# Editing a nanobody against a BPL/LPL domain protein

A tyrosine, able both to hydrogen bond and to offer a broad aromatic face, lies midway along a short stretch of strand in the target, a BPL/LPL catalytic domain-containing protein from unclassified Candidatus Rokubacteria. The binder is a 124-residue nanobody. All structures and outcomes here are computed, and none has been tested in the laboratory.

Target: MGAGEGDGLEGTDVSDPGTAPGIDRLSIDLIRRRLASERLGRHIYLFGPAASSCALARQLADAGAEEGTVVLAEDVAGLHLAVLLRPDLPLRSAARFASIATLALADTLGSGGGPDAVECTMTARGTQYVILGIGAEWDPEHLAAARADRNGFTATFLDHLDRWFGRYEAEGVGALATGRRATGRPTIRELP

Starting nanobody: QVQLQESGGGLVQAGGSLKLSCTASGLPVILLTMGWFRQIARKKREFVASIRPSGGSTNYLDSVKGRFIISRDDAKNTLYLQMNSLKPEDTAVYYCAASIGFGPTGREESYKYWGQGTQVTVSS

Predicted starting complex, target first:
Amino acid sequence: MGAGEGDGLEGTDVSDPGTAPGIDRLSIDLIRRRLASERLGRHIYLFGPAASSCALARQLADAGAEEGTVVLAEDVAGLHLAVLLRPDLPLRSAARFASIATLALADTLGSGGGPDAVECTMTARGTQYVILGIGAEWDPEHLAAARADRNGFTATFLDHLDRWFGRYEAEGVGALATGRRATGRPTIRELP
Amino acid sequence: QVQLQESGGGLVQAGGSLKLSCTASGLPVILLTMGWFRQIARKKREFVASIRPSGGSTNYLDSVKGRFIISRDDAKNTLYLQMNSLKPEDTAVYYCAASIGFGPTGREESYKYWGQGTQVTVSS
Repeated sequence: MGAGEGDGLEGTDVSDPGTAPGIDRLSIDLIRRRLASERLGRHIYLFGPAASSCALARQLADAGAEEGTVVLAEDVAGLHLAVLLRPDLPLRSAARFASIATLALADTLGSGGGPDAVECTMTARGTQYVILGIGAEWDPEHLAAARADRNGFTATFLDHLDRWFGRYEAEGVGALATGRRATGRPTIRELP
Repeated sequence: QVQLQESGGGLVQAGGSLKLSCTASGLPVILLTMGWFRQIARKKREFVASIRPSGGSTNYLDSVKGRFIISRDDAKNTLYLQMNSLKPEDTAVYYCAASIGFGPTGREESYKYWGQGTQVTVSS
């Protein structure tokens, strides 16, 4: 994409109105084009920075939204992603779902070009659902230099999450023992 | 549990205008696919207009395109139908409908939540 645009925008040239390589706006269409999962991301909501993706996802879940519903909130230097899961397994295993998320994150981050910071949160409502929240931030210099791929991160993460969730559903906790996990401890919340 | 309450119906002369409102509770309207349907006496409900969640598209029954405008006010959690250039054949009970699903917006089966209806009567 580009007409007359060169390499990195911060150090060498000025963006042309159409196709500058530094443009990384979140786009549901671009995410879907890269997404292989048929379960996760069937319904994607995209909001601006004031939206709480996890709060909105919880409201959707309480109203009966299907598993795989995704709420994205775009931020200046990042995104927040909430995924609605409705596992068949007991939700008392919150640590296992947190492990699934960190395994998916580790696989996603291993390809480079990913965010500079990630946080994982998890909210459960009894046996009804789990809302998995991922906050990701890029160094502003990386966004300006067209080094960020937020659409690709989102699609790749959802695909890895679907893969790990499917393995857990089929094989239980044993499936999780072979994966490399992302660093950091997820924040876990249980709703009344 | 989404609840919908219509208002703004009434009697109007042909060529006139009327604005219907539908106030929602239980979910923000920005999360809802919402629509207006109308029922002429003893007939099936007919699709009029729809709007998908925030950033989403609108759709209209062909016979109302250019005359009716669907919109929403996120701060008031309210859906609107502005009806212009009204004709006697627009006389009906108008219903507000909502869903969190992404099914076809022109089919009443796609909508889980319904209001009680408001009468619009267009006289010659």

Numbering is sequential along each chain, rather than following an antibody scheme. Each candidate is made from, and compared with, the best design so far, called the reference.

## P28L and L31Y

The first candidate enlarges two CDR1 residues, Pro28 and Leu31, whose contacts are unknown because the starting design has no reliable placement on the target. Predicted binding is reduced. The candidate cannot be placed either, leaving no structural explanation.

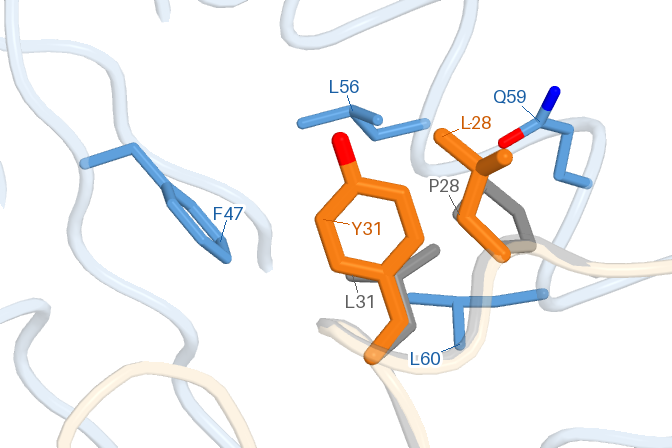
P28L and L31Y overlaid near target Phe47, Leu56, Gln59 and Leu60, with old side chains gray, new ones orange and target residues blue. In every panel, a dashed line is a polar contact in that particular model; the text goes by what most predictions agree on, which may be fewer bonds.

## I100W

In CDR3, Ile100, also without known partners, becomes a bulky tryptophan. This edit is predicted to be harmful. The binding mode remains unresolved, and the starting design stays the reference.

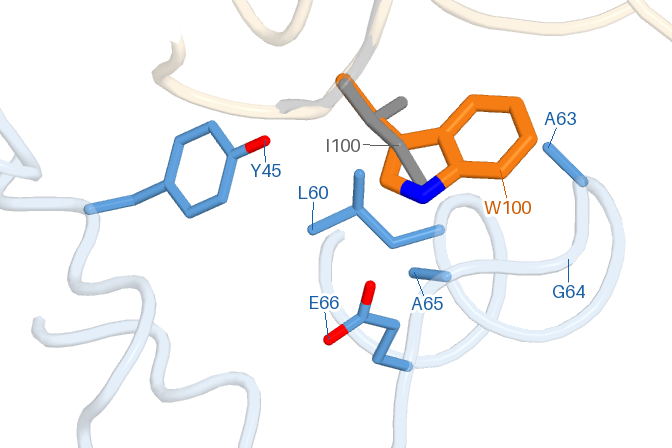
I100W overlaid near target Tyr45, Leu60, Ala63 and Ala65.

## I30F

Ile30 in CDR1, likewise without defined contacts, becomes phenylalanine. The edit is predicted to stabilize the complex and is carried forward. A credible pose now emerges, with Phe30 against the target's Phe47 and Leu56. The ring probably bridges these nonpolar side chains, one on a strand and one on a helix, better than the shorter isoleucine can.

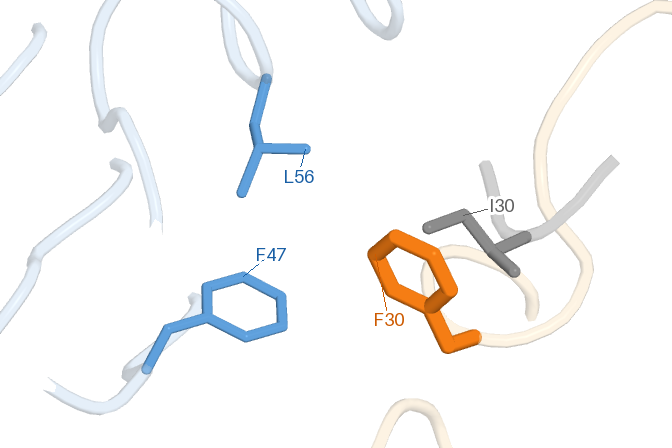
I30F with target Phe47 and Leu56.

## P28S

The binder's Pro28, which rests against Gln59 of the target helix, is replaced by serine. Predicted affinity is much lower, and the edit is discarded. The pose becomes uncertain. Proline restricts the backbone and may help present this version of CDR1, with Phe30, to the target.

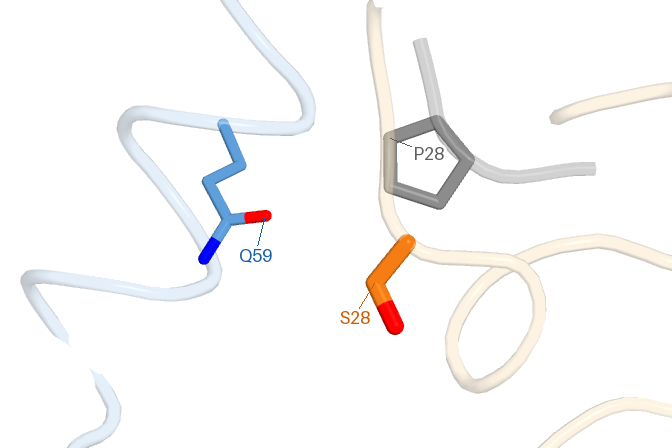
P28S with target Gln59.

## P104D

Pro104 in CDR3 has no persistent target contact, and here becomes aspartate. The candidate underperforms in silico and is set aside. It has no dependable pose. Lost contacts cannot explain this, though a looser loop or the added charge might.

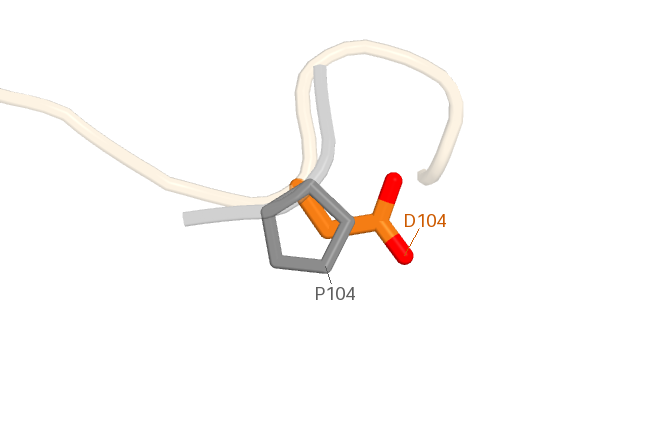
P104D overlaid on the reference pose, with no target residue close enough to draw.

## G55D

Aspartate replaces Gly55, a CDR2 residue with no lasting hold on the target. Predicted binding is improved, making this the reference. Asp55 finds no steady partner, but the pose shifts. The binder's Ser54 gains a hydrogen bond to the backbone of target Leu46, and its Phe102 trades contact with target Leu9 for Ile44. The benefit seems indirect, perhaps arising from a changed CDR2 conformation.

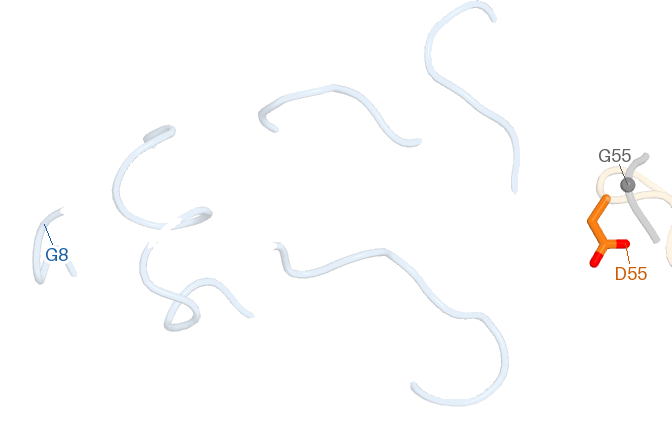
G55D with target Gly8.

## L27W

Leu27 in CDR1 lies against Gln59, Leu60 and Ala63 of the target helix, and is exchanged for tryptophan. The edit is predicted to destabilize the complex severely, so leucine stays. No convincing pose survives, which suggests that the rigid double ring cannot fit where leucine does.

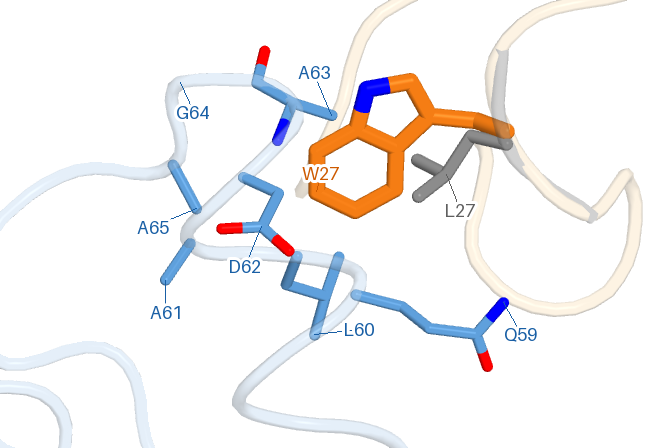
L27W overlaid on the reference pose near target Gln59, Leu60 and Ala63.

## G101L

Gly101 in CDR3, whose backbone hydrogen bonds to the target's Tyr45, becomes leucine. Predicted binding is sharply reduced, and the reference stands. The candidate cannot be placed with confidence. A side chain here may obstruct the close approach that the bond needs, or disfavor a backbone shape that glycine adopts easily.

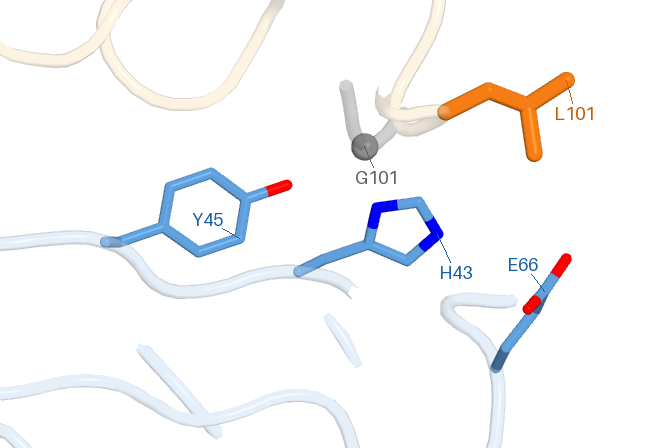
G101L overlaid on the reference pose near target His43, Tyr45 and Glu66.

## L27Y and G101I

Tyrosine replaces the binder's Leu27, which touches target Gln59, Leu60 and Ala63, while isoleucine replaces Gly101, the partner of target Tyr45. The pair is predicted to be very harmful and is dropped. The pose is again undefined. Both edits add bulk where added bulk has already fared poorly, so either could be responsible.

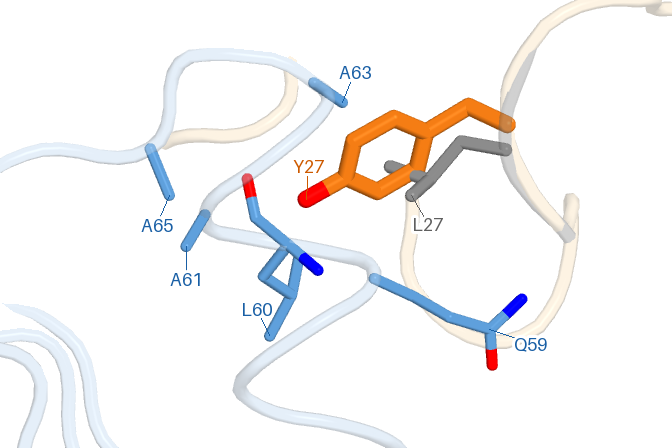
L27Y overlaid on the reference pose near target Gln59, Leu60 and Ala63.

## R52N and T105V

Arg52 in CDR2 becomes asparagine and Thr105 in CDR3 becomes valine. Neither original residue touches the target consistently. This candidate outperforms the reference in silico and takes its place. The new residues also lack steady partners, and as the pose shifts, the binder's Phe102 loses contact with target Ile44. The contacts do not explain the gain, and neither edit can be credited alone.

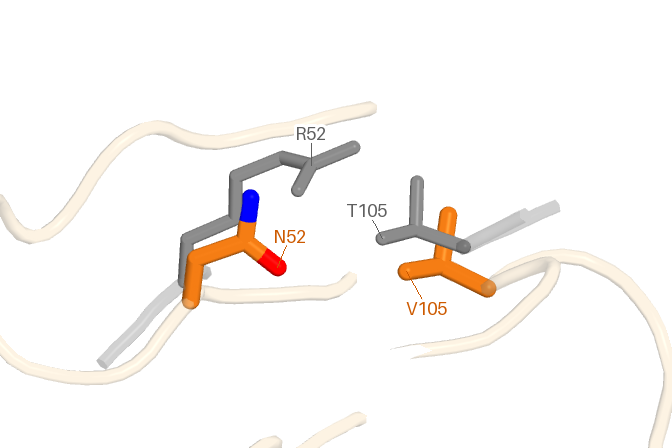
R52N and T105V, with no target residue close enough to draw.

## F30S and I100G

Serine replaces the binder's Phe30, which meets target Phe47 and Leu56, and glycine replaces Ile100, which covers target Ala63 and Ala65. Predicted affinity is far lower, and neither edit is kept. No reliable pose remains. Removing nonpolar surface from two loops is the likely cause, though their shares cannot be separated.

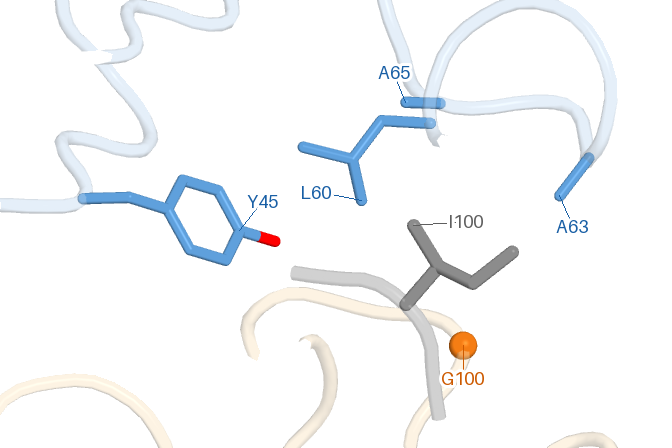
I100G overlaid on the reference pose near target Tyr45, Leu60, Ala63 and Ala65.

## S54G and G101E

Ser54 in CDR2, now resting on target Phe47, becomes glycine, while Gly101, bonded to target Tyr45, becomes glutamate. Together they are predicted to destabilize the complex greatly, leaving the reference in place. The binder's position becomes uncertain. A side chain at 101 could account for this, so the importance of Ser54 remains open.

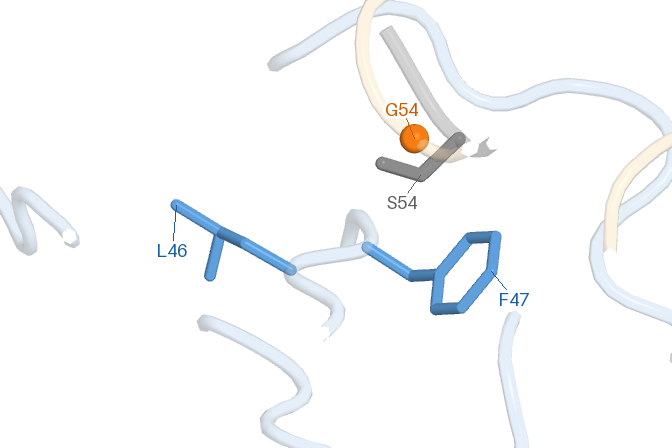
S54G overlaid on the reference pose near target Leu46 and Phe47.

## P28S and F30L

Serine again replaces Pro28, beside target Gln59, while leucine replaces Phe30, against target Phe47 and Leu56. Predicted binding is essentially unchanged, and the reference is retained. Ser28 only grazes Gln59 and Leu30 only brushes Phe47, but the binder's Leu31 gains contact with Gln59, perhaps compensating. Since P28S was so costly earlier, its effect appears to depend on residue 30 or on the edits adopted since.

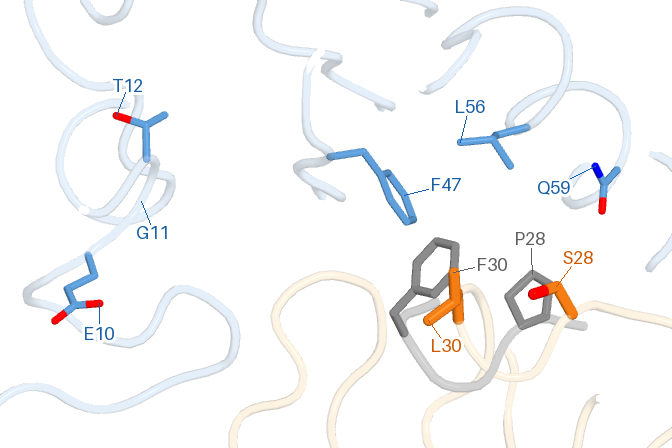
P28S and F30L with target Phe47, Leu56 and Gln59.

## L31F and G101I

The binder's Leu31, nestled among target Phe47, Leu56 and Leu60, becomes phenylalanine, and Gly101, at target Tyr45, becomes isoleucine. The candidate underperforms by a wide margin in silico and is discarded. Its pose is unresolved. The ring may crowd the space between strand and helix, but the loss of glycine could suffice.

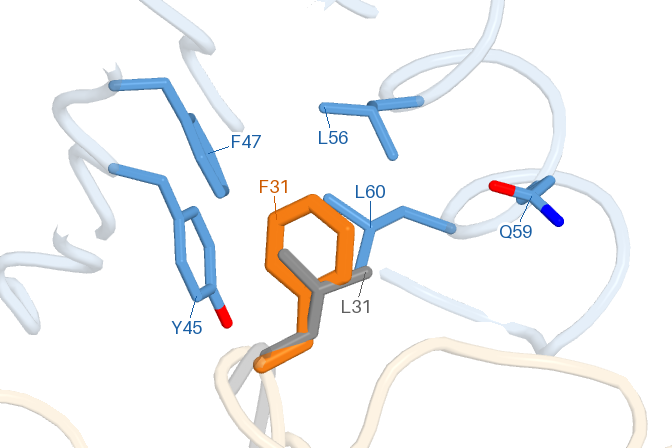
L31F overlaid on the reference pose near target Tyr45, Phe47, Leu56 and Leu60.

## G101F and F102W

Gly101, the partner of target Tyr45, becomes phenylalanine. Its neighbor Phe102, which lies against target His43 and Tyr45 and bonds to His43 through its backbone, becomes tryptophan. Predicted binding is greatly reduced, so both edits are left behind.

Here a shifted pose is visible. Phe101 loses the bond to Tyr45 and merely skims target Gly64, while Trp102 still touches His43 and Tyr45 and hydrogen bonds to His43. The binder's Leu31 and Ile100 gain contacts with target Tyr45 and Gly64, respectively. This extra packing seems not to make up for the lost backbone bond, although tryptophan's own effect is not isolated.

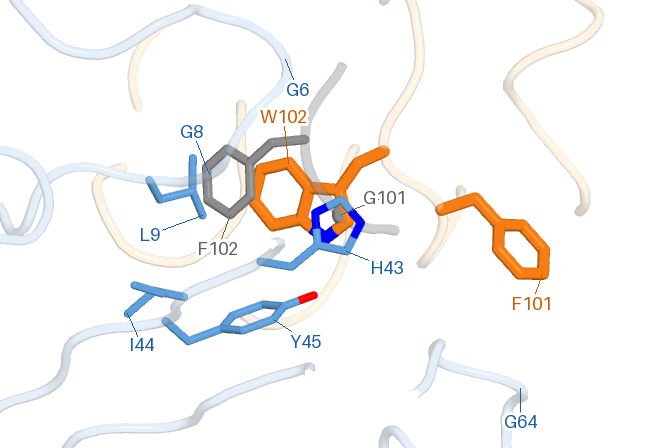
G101F and F102W with target His43, Ile44, Tyr45 and Gly64.

## L27Y and P28V

Tyrosine replaces Leu27, now touching target Gln59 and Ala63, and valine replaces Pro28, which also meets Gln59. Predicted affinity falls steeply, and the reference holds. No trustworthy pose is found. An aromatic ring at 27 may again fit the helix poorly, though losing proline could contribute.

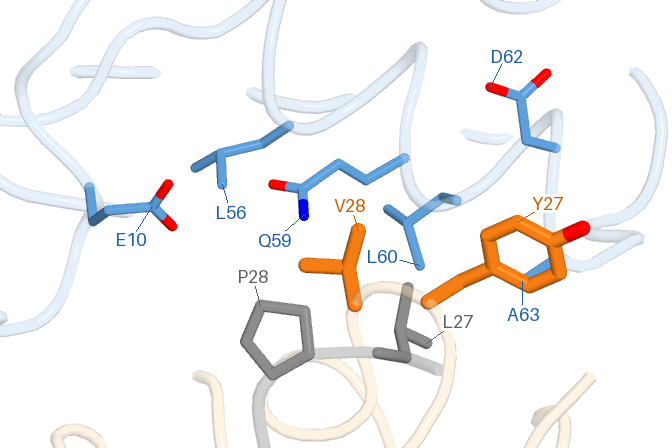
L27Y and P28V overlaid on the reference pose near target Gln59, Leu60 and Ala63.

## The resulting design

The best design carries I30F, G55D, R52N and T105V. It far outperforms the starting nanobody in silico, and its predicted interface is moderately confident.

Final nanobody: QVQLQESGGGLVQAGGSLKLSCTASGLPVFLLTMGWFRQIARKKREFVASINPSDGSTNYLDSVKGRFIISRDDAKNTLYLQMNSLKPEDTAVYYCAASIGFGPVGREESYKYWGQGTQVTVSS

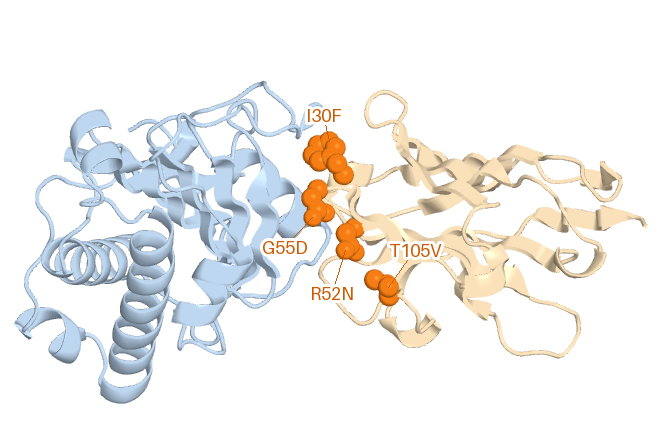
The final complex, with the target pale blue, the binder pale orange and side chains that differ from the start as orange spheres.

## What this target wants

The predictions favor nonpolar CDR1 side chains spanning the target's strand and helix. Phe30 and Leu31 cover target Phe47 and Leu56, with Leu31 also reaching Leu60, while Leu27 meets Gln59 and Ala63. Pro28 against Gln59 is the safer choice, although serine is tolerated alongside Leu30.

In CDR3, they favor an aliphatic Ile100 over target Ala63 and Ala65, glycine at 101 for its backbone bond to Tyr45, and an aromatic Phe102 against His43 and Tyr45, with its backbone bonded to His43. In CDR2, the compact Pro53 and Ser54 touch target Tyr45 and Phe47, though neither is tested alone. Positions without steady contacts also matter, with Asp55, Pro104 and the Asn52–Val105 pair preferred.

Above all, the predictions argue against a side chain at 101 or an aromatic ring at 27. Rings at 31 and 100 also look unfavorable, on weaker evidence, as does stripping the nonpolar side chains from 30 and 100 together.